The starting design was an antibody Fv, modelled against the bacterial growth inhibitor PemK with its VH and VL domains on neighbouring patches of the target.

Target sequence: MRGDLVTIAMQGDFGKPRPALVIQANQFNEHGTVTLLPITSTLVAAPLMRVTVQPNAENGLQKPSQVMVDKTMTVKRSKVGPAFGQIDANTLVEVERCLAVFLGVAK

Starting design: VH: QVQLVQSGAEVKKPGASVKVSCKAFGYTFTDYTIHWVRQAPGQGLEWVGWIRLILGLTNYAQKFQGRVTMTRDTSISTAYMELSRLRSDDTAVYYCARALYLESPFDIWGQGTMVTVSS VL: DIQMTQSPSSVSASVGDRVTIACRASESIDDNLNWYQQRPGKAPQLLIYAASNLESGVPSRFSGSGSGTDFTLTINSLQPEDFATYYCQQNSLLRATFGGGTKLEIK

Structure prediction before any mutation:
């Protein structure tokens, strides 16, 4: 589950699911909530707050996208759709590095 | 000659299962998603689900949840759809179609497999 | 789920006519709208993707337009081979949804 790309259904957003990267450690897979980072196709220059991901067969993304490191969210597991892809290991390491810096835990 | 070739027509009784195959030719099978779409006689197109071929991840329409299983064998570039507990309103032509990514168009379709469910 | 409403359900026209088929999404799908042609006894074939892009090999008399919720397929100067059923389709990250189809019949 960690590293999975999923869709999330936000309350009040009835149609279009939003892609997200699961960052919750696998030992918490039976927890009632899932902690994840949203993904956007609106690209901006924000090196420590955005990690760019190019589409490929494993991740299943339609177009160049960014993991939003500064927008950590926790949602009910019932709001999480089935996984449609998986992020590559190098990108996950970069996301983890940026997240540790953003949260102030990198020391 | 990119193409998808499906298994032949099937006649089944209510309560049985059917497994339809879809073999890919002329392209890298695991780069793609396979969607399954059915069409009852005289009716429109109905999406059944998808399978991501590199990881084997699946998603099914709610209507088929619990009755459909989508699998693949990457060694022979073949996707499968199995539908269980068949009933007469499952009578349809079942198509496989490829899409590069989940939001990509279905650019290549199989010829269809007629599944008839009758007592 | 996003619902796709297609109109008309059928249309009678003559060779040489201009025909317009409408498709409406229940909520914005940006330009994620495809059009398919299905001749009797045949599998569907992709005509137009991303609302307005002609698939390779499709005659230029076909065109698509629209974004958001309202989309159209236009066939200029109908040919005998164009008498078929046409489907619009949206494809979000979780699931595809087809319109009910429009049968184009010779008058």

All structures and effects on binding here were computed, not measured, and reflect how a predictive model judged the interface. Numbering is sequential along each chain; binder residues carry VH or VL, and unprefixed residues belong to PemK.

CDR-H2 surrounded the target's Phe84. VH Trp50 and VH Leu57 lay against that residue, while VH Arg52 hydrogen-bonded to the backbone of Ala57 and Phe84. In CDR-H3, VH Leu102 also touched Phe84, VH Tyr101 covered the loop from Pro55 to Gln62, and VH Ser104 hydrogen-bonded to Gln62. The light chain held the target's N-terminal region, where VL Asp30 formed a salt bridge with Lys16, and VL Leu93 and VL Leu94 together covered Thr7, Pro17 and Pro19.

## Mutant 1

Changing VH Trp50 to Val and VH Glu103 to Pro sent computed binding sharply down. The tryptophan had rested on Phe84 and the glutamate on Gln62, and the mutant could not be placed reliably. Valine offers much less surface than an indole, and proline restricts the backbone, so either could have been responsible. The starting design remained the current lead.

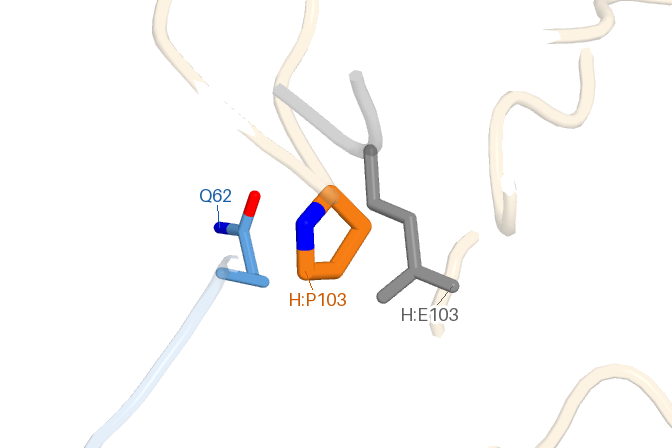
VH Glu103 to Pro is overlaid on the earlier pose beside Gln62, with the old side chain gray, the new one orange and the target blue. The close-ups each come from a single predicted structure, whose polar contacts are dashed; a bond that most other predictions lack is treated as absent in the text.

## Mutant 2

With VH Ile54 to Val, VL Leu93 to Ile and VL Arg95 to Thr, predicted affinity was lower. VH Ile54 had touched Ala57 and Glu58, VL Leu93 had touched Thr7 and Pro19, and VL Arg95 had no consistent partner. The new pose was uncertain, so the contacts could not identify the cause.

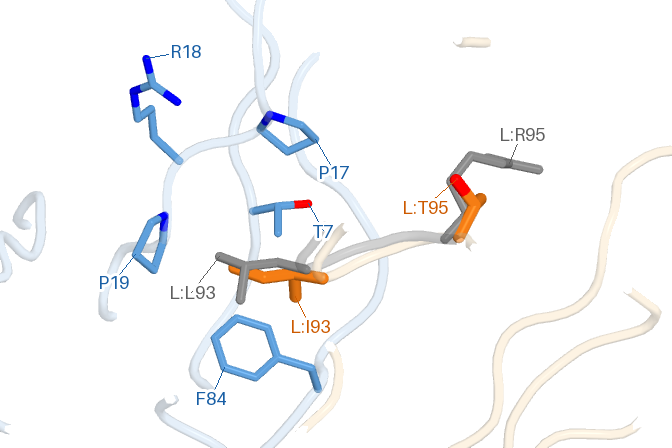
VL Leu93 to Ile and VL Arg95 to Thr are shown with Thr7, Pro17, Pro19 and Phe84.

## Mutant 3

VH Ile54 to Val, VH Pro105 to Glu and VL Glu55 to His were together predicted to destabilize the complex severely. No dependable pose emerged. Only the isoleucine had been in steady contact with PemK, although losing the proline might have acted indirectly by loosening CDR-H3.

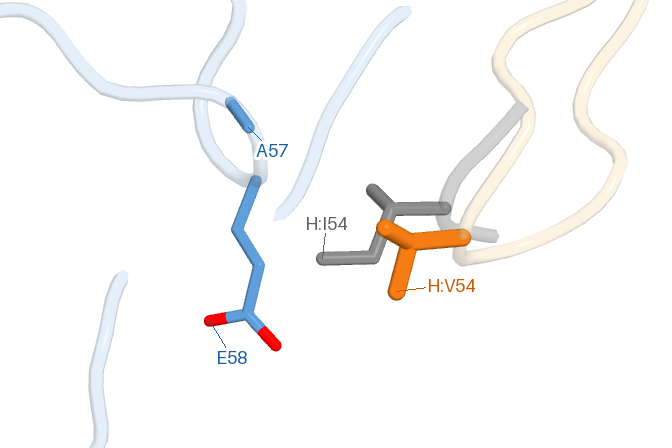
VH Ile54 to Val is laid onto the earlier pose near Ala57 and Glu58.

## Mutant 4

Pairing VH Tyr101 to Arg with VL Asn91 to Asp made computed binding go up substantially. The arginine gave up the tyrosine's contact with Pro55, still lay along Asn56, Gly60, Leu61 and Gln62, and added a hydrogen bond to the Asn56 backbone. A flexible side chain ending in a flat, polar group plausibly suited this loop better than a rigid ring.

Elsewhere, VH Glu103 gained a salt bridge with Lys16 and VL Glu27 met Phe14, while VH Ser104 lost its backbone hydrogen bond to Gln62. VL position 91 made no steady target contact before or after, but an indirect contribution could not be excluded. Both mutations were carried forward in the current lead.

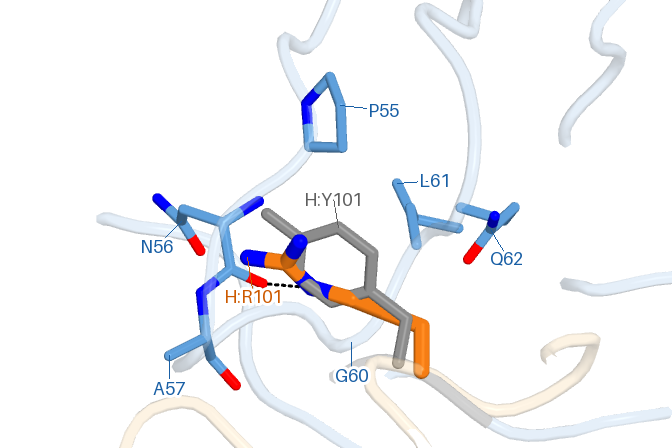
VH Tyr101 to Arg is shown against the loop containing Asn56, Gly60, Leu61 and Gln62.

## Mutant 5

The combination of VH Ser104 to Leu, VL Glu27 to Ser and VL Asn32 to Tyr underperformed the current lead in silico. Leucine still touched Gln62 but had no hydroxyl to preserve the hydrogen bond, and the shorter VL Ser27 lost Phe14. VL Tyr32 found a hydrogen bond to Lys63, which apparently did not repay those losses.

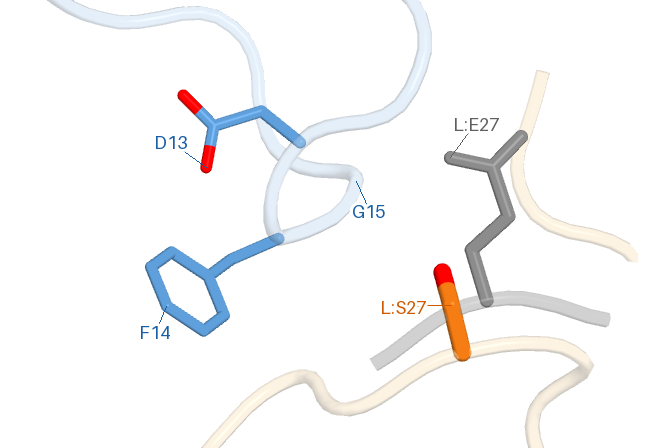
VL Glu27 to Ser is shown near Asp13, Phe14 and Gly15.

## Mutant 6

Predicted affinity was far lower with VH Arg101 to Pro, VH Leu102 to Phe and VL Leu94 to Tyr. The binding geometry was left unresolved. Proline could hardly reproduce the arginine's reach from Asn56 to Gln62, and the new aromatic rings may have crowded the interface, particularly where VH Leu102 had met Phe84.

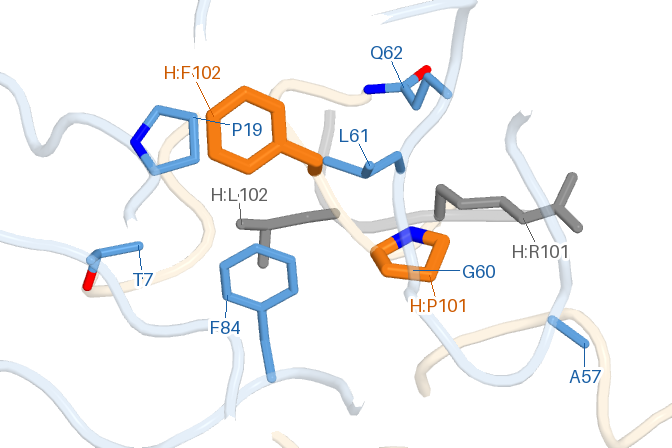
VH Arg101 to Pro and VH Leu102 to Phe appear with Gly60, Leu61, Gln62 and Phe84.

## Mutant 7

VH Asn59 to Thr and VL Ser28 to Arg left computed binding essentially unchanged. The threonine only grazed Pro82, where asparagine had packed, and the arginine stayed at the margin near Lys16. VL Glu27 also lost Phe14, suggesting that these peripheral contacts mattered little. Neither mutation was kept.

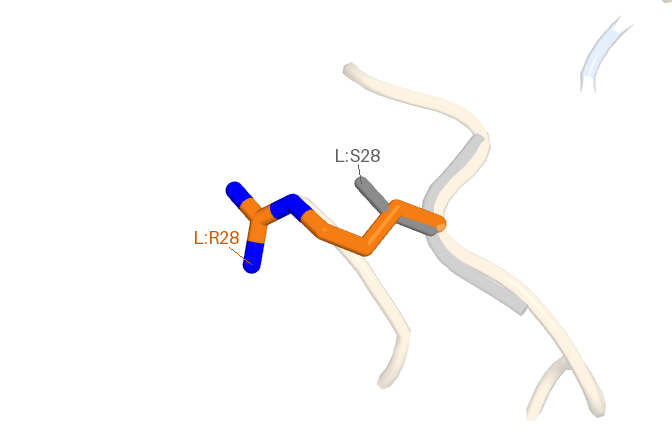
VL Ser28 to Arg is shown with no target residue near enough to draw.

## Mutant 8

Computed binding went down steeply on changing VH Arg52 to Ser and VH Leu57 to Asp. The mutant had no trustworthy pose, but the old contacts suggested why. Serine was probably too short to bridge the backbones of Ala57 and Phe84, and aspartate put a charge where leucine had covered the largely nonpolar stretch of Ala83, Phe84 and Gly85.

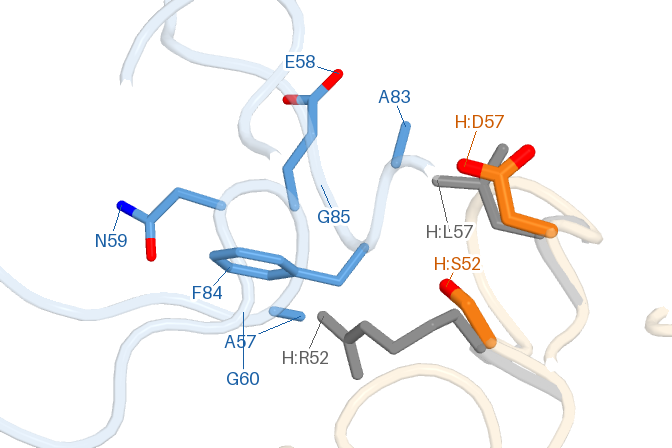
VH Arg52 to Ser and VH Leu57 to Asp are overlaid on the earlier pose with Ala57, Ala83, Phe84 and Gly85.

## Mutant 9

A mutant carrying VH Arg101 to Lys, VL Ser28 to Asn and VL Leu93 to Tyr underperformed badly in silico. Lysine engaged only Gln62, hydrogen-bonding to its backbone, and left Asn56, Gly60 and Leu61. VH Ser104 lost its hydrogen bond to Gln62, although VH Glu103 gained one through its backbone. The mutated VL positions kept similar contacts, so a reasonable inference was that positive charge alone could not replace the arginine.

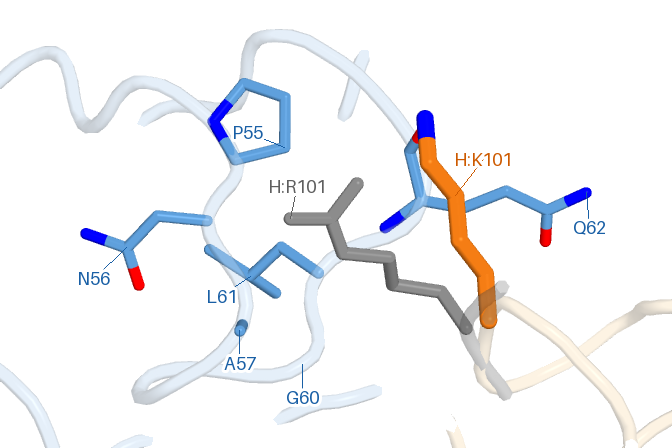
VH Arg101 to Lys is shown beside Asn56, Gly60, Leu61 and Gln62.

## Mutant 10

With VH Ile54 to Val, VH Ala99 to Gln and VL Ser92 to Asp, predicted affinity was higher. The valine touched Glu58 as well as Ala57, VL position 92 shifted from Lys16 to Pro17, and VL Leu93 reached Phe84. VH Gln99 had no regular target partner, and VH Arg101 lost its hydrogen bond to Asn56 while staying against the loop.

Fuller enclosure of Phe84 may have helped, but no single mutation could be credited, and the same valine had appeared in two weaker-scoring mutants. All three mutations joined the current lead.

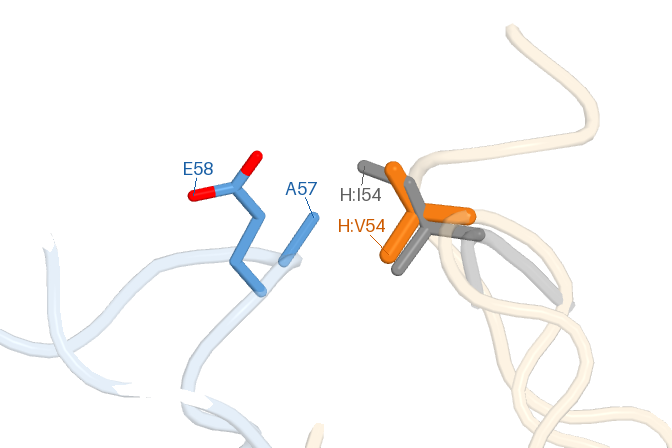
VH Ile54 to Val is shown next to Ala57 and Glu58.

## Mutant 11

VH Arg101 to Gly, together with the reversion of VL Asp92 to Ser, was predicted to destabilize the complex greatly. Glycine merely brushed Gly60, and neighbouring VH Leu102 lost a main-chain hydrogen bond to that residue. VL Ser92 returned to Lys16, VL Leu93 left Phe84 and VL Leu94 left Pro82. Both CDR3 loops thus seemed to have loosened.

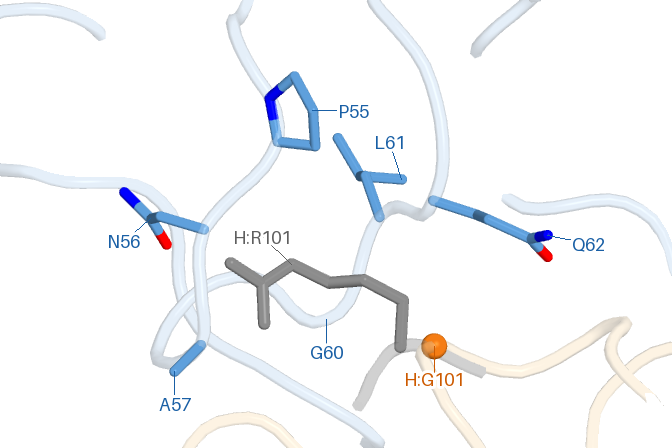
VH Arg101 to Gly appears with Asn56, Gly60, Leu61 and Gln62.

## Mutant 12

Changing VL Glu27 to Leu and VL Asp92 to Leu brought computed binding down. The leucines lost the acids' respective contacts with Gly15 and Pro17, and the salt bridge from VH Glu103 to Lys16 disappeared. VL Leu94 left Pro17 and replaced VL Leu93 on Phe84. Nonpolar side chains probably suited the surroundings of Lys16 less well than acidic ones.

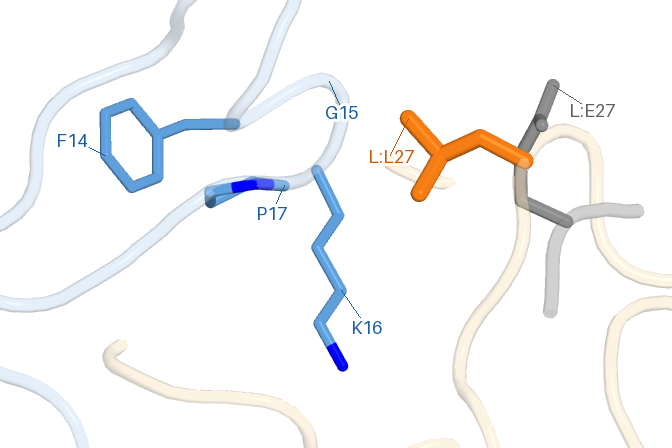
VL Glu27 to Leu is shown with Phe14, Gly15, Lys16 and Pro17.

## Mutant 13

Reverting VH Arg101 to Tyr and VL Asp92 to Ser gave much lower predicted affinity. The arginine had lined the Gln62 loop and the aspartate had touched Pro17, but their replacements could not be located with confidence. The result fitted a preference for arginine, though the shared VL reversion complicated this comparison just as it had for glycine.

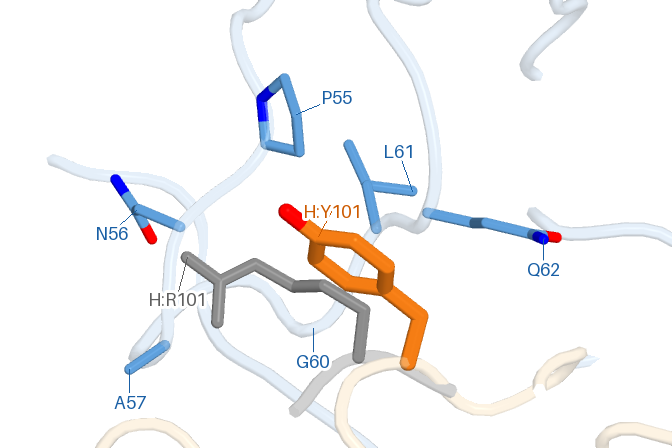
VH Arg101 to Tyr is shown near Pro55, Asn56, Gly60 and Gln62.

## Mutant 14

VH Leu55 to Asn with VL Leu93 to Val underperformed by a wide margin in silico. VH Leu55 had lain against Glu58 and Gly85, and VL Leu93 had spanned Thr7, Pro19 and Phe84. A polar amide and a shorter branched side chain would likely pack less well, but without a reliable pose this remained conjecture.

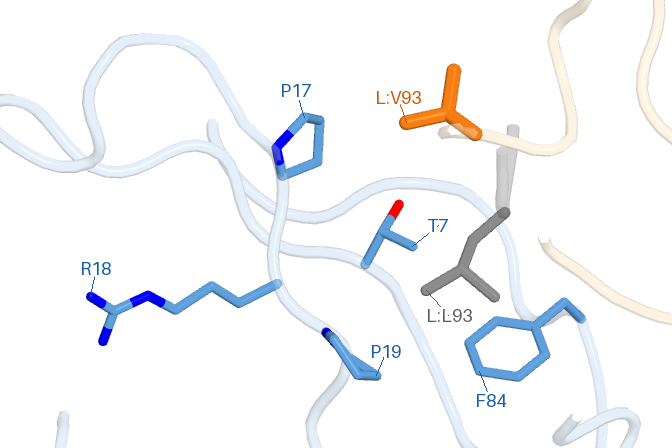
VL Leu93 to Val is shown among Thr7, Pro17, Pro19 and Phe84.

## Mutant 15

The mutations VH Leu102 to Ile and VL Leu93 to Pro were predicted to destabilize the complex. Isoleucine preserved the contacts with Gly60 and Phe84 and added Leu61, while VH Arg101 gained hydrogen bonds to the Asn56 and Leu61 backbone. Proline, however, retained only Thr7, and VL Leu94 lost Pro17. The lost CDR-L3 packing appeared to outweigh the added hydrogen bonds.

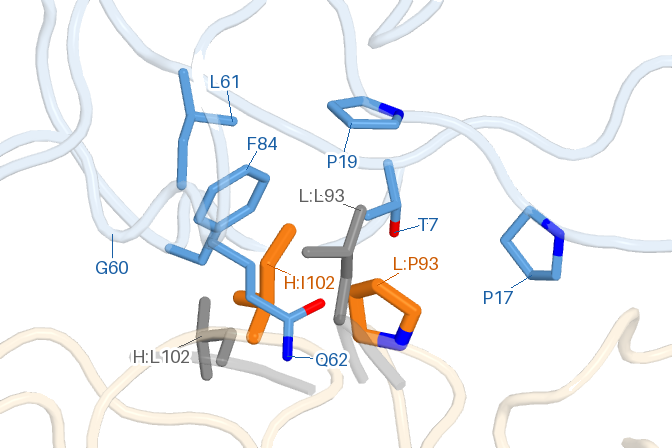
VH Leu102 to Ile and VL Leu93 to Pro appear with Thr7, Pro19, Gly60, Leu61 and Phe84.

## Mutant 16

After VH Asn59 to Leu and VH Ser104 to Gln, computed binding went far down. Leucine still met Pro82, but glutamine touched Gln62 without the serine's hydrogen bond, perhaps because it was too long for that geometry. VL Asp92 and VL Leu94 lost Pro17 and VH Val54 lost Glu58, suggesting a wider shift in how the Fv sat.

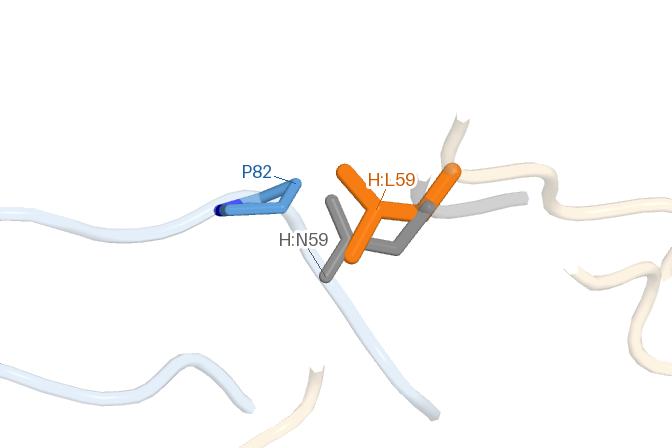
VH Asn59 to Leu is shown beside Pro82.

## The resulting design

Mutant 10 was the best overall, with predicted affinity far above that of the start and a confidently modelled interface. It carried VH Ile54 to Val, VH Ala99 to Gln, VH Tyr101 to Arg, VL Asn91 to Asp and VL Ser92 to Asp.

Final design: VH: QVQLVQSGAEVKKPGASVKVSCKAFGYTFTDYTIHWVRQAPGQGLEWVGWIRLVLGLTNYAQKFQGRVTMTRDTSISTAYMELSRLRSDDTAVYYCARQLRLESPFDIWGQGTMVTVSS VL: DIQMTQSPSSVSASVGDRVTIACRASESIDDNLNWYQQRPGKAPQLLIYAASNLESGVPSRFSGSGSGTDFTLTINSLQPEDFATYYCQQDDLLRATFGGGTKLEIK

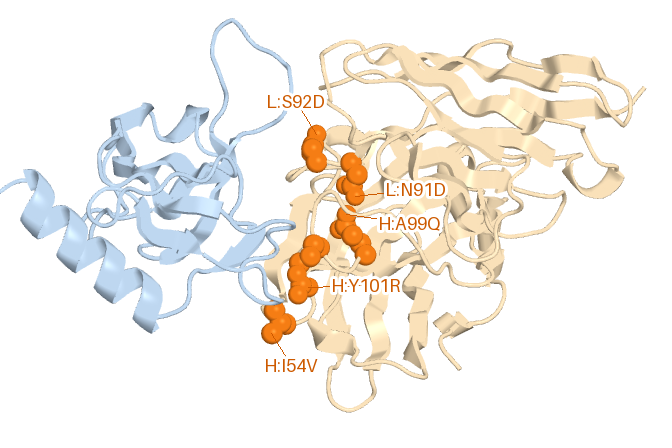
The final complex is shown with the target pale blue, the binder pale orange and the side chains that differ from the start as orange spheres.

## What PemK wanted from a binder

Because every mutant combined changes, preferences at single positions remained inferences. The predictions favored a hydrophobic enclosure of Phe84 by VH Trp50, VH Leu57, VH Leu102 and VL Leu93, with VH Leu55 alongside and VH Arg52 reaching the target backbone. Along the loop from Asn56 to Gln62, they favored arginine at VH 101, apparently more for its broad coverage than for any one hydrogen bond, and a small hydrogen-bonding serine at VH 104. Around Lys16 they favored acids, with VH Glu103 and VL Asp30 as salt-bridge partners and VL Asp92 nearby. Leucines at VL 93 and VL 94 covered Thr7 and the adjacent prolines.

The predictions disfavored mutants that shrank or added polarity to the side chains around Phe84, replaced VH Arg101 even with lysine, enlarged VH Ser104, exchanged the light-chain acids for leucine, or introduced proline into either CDR3 loop.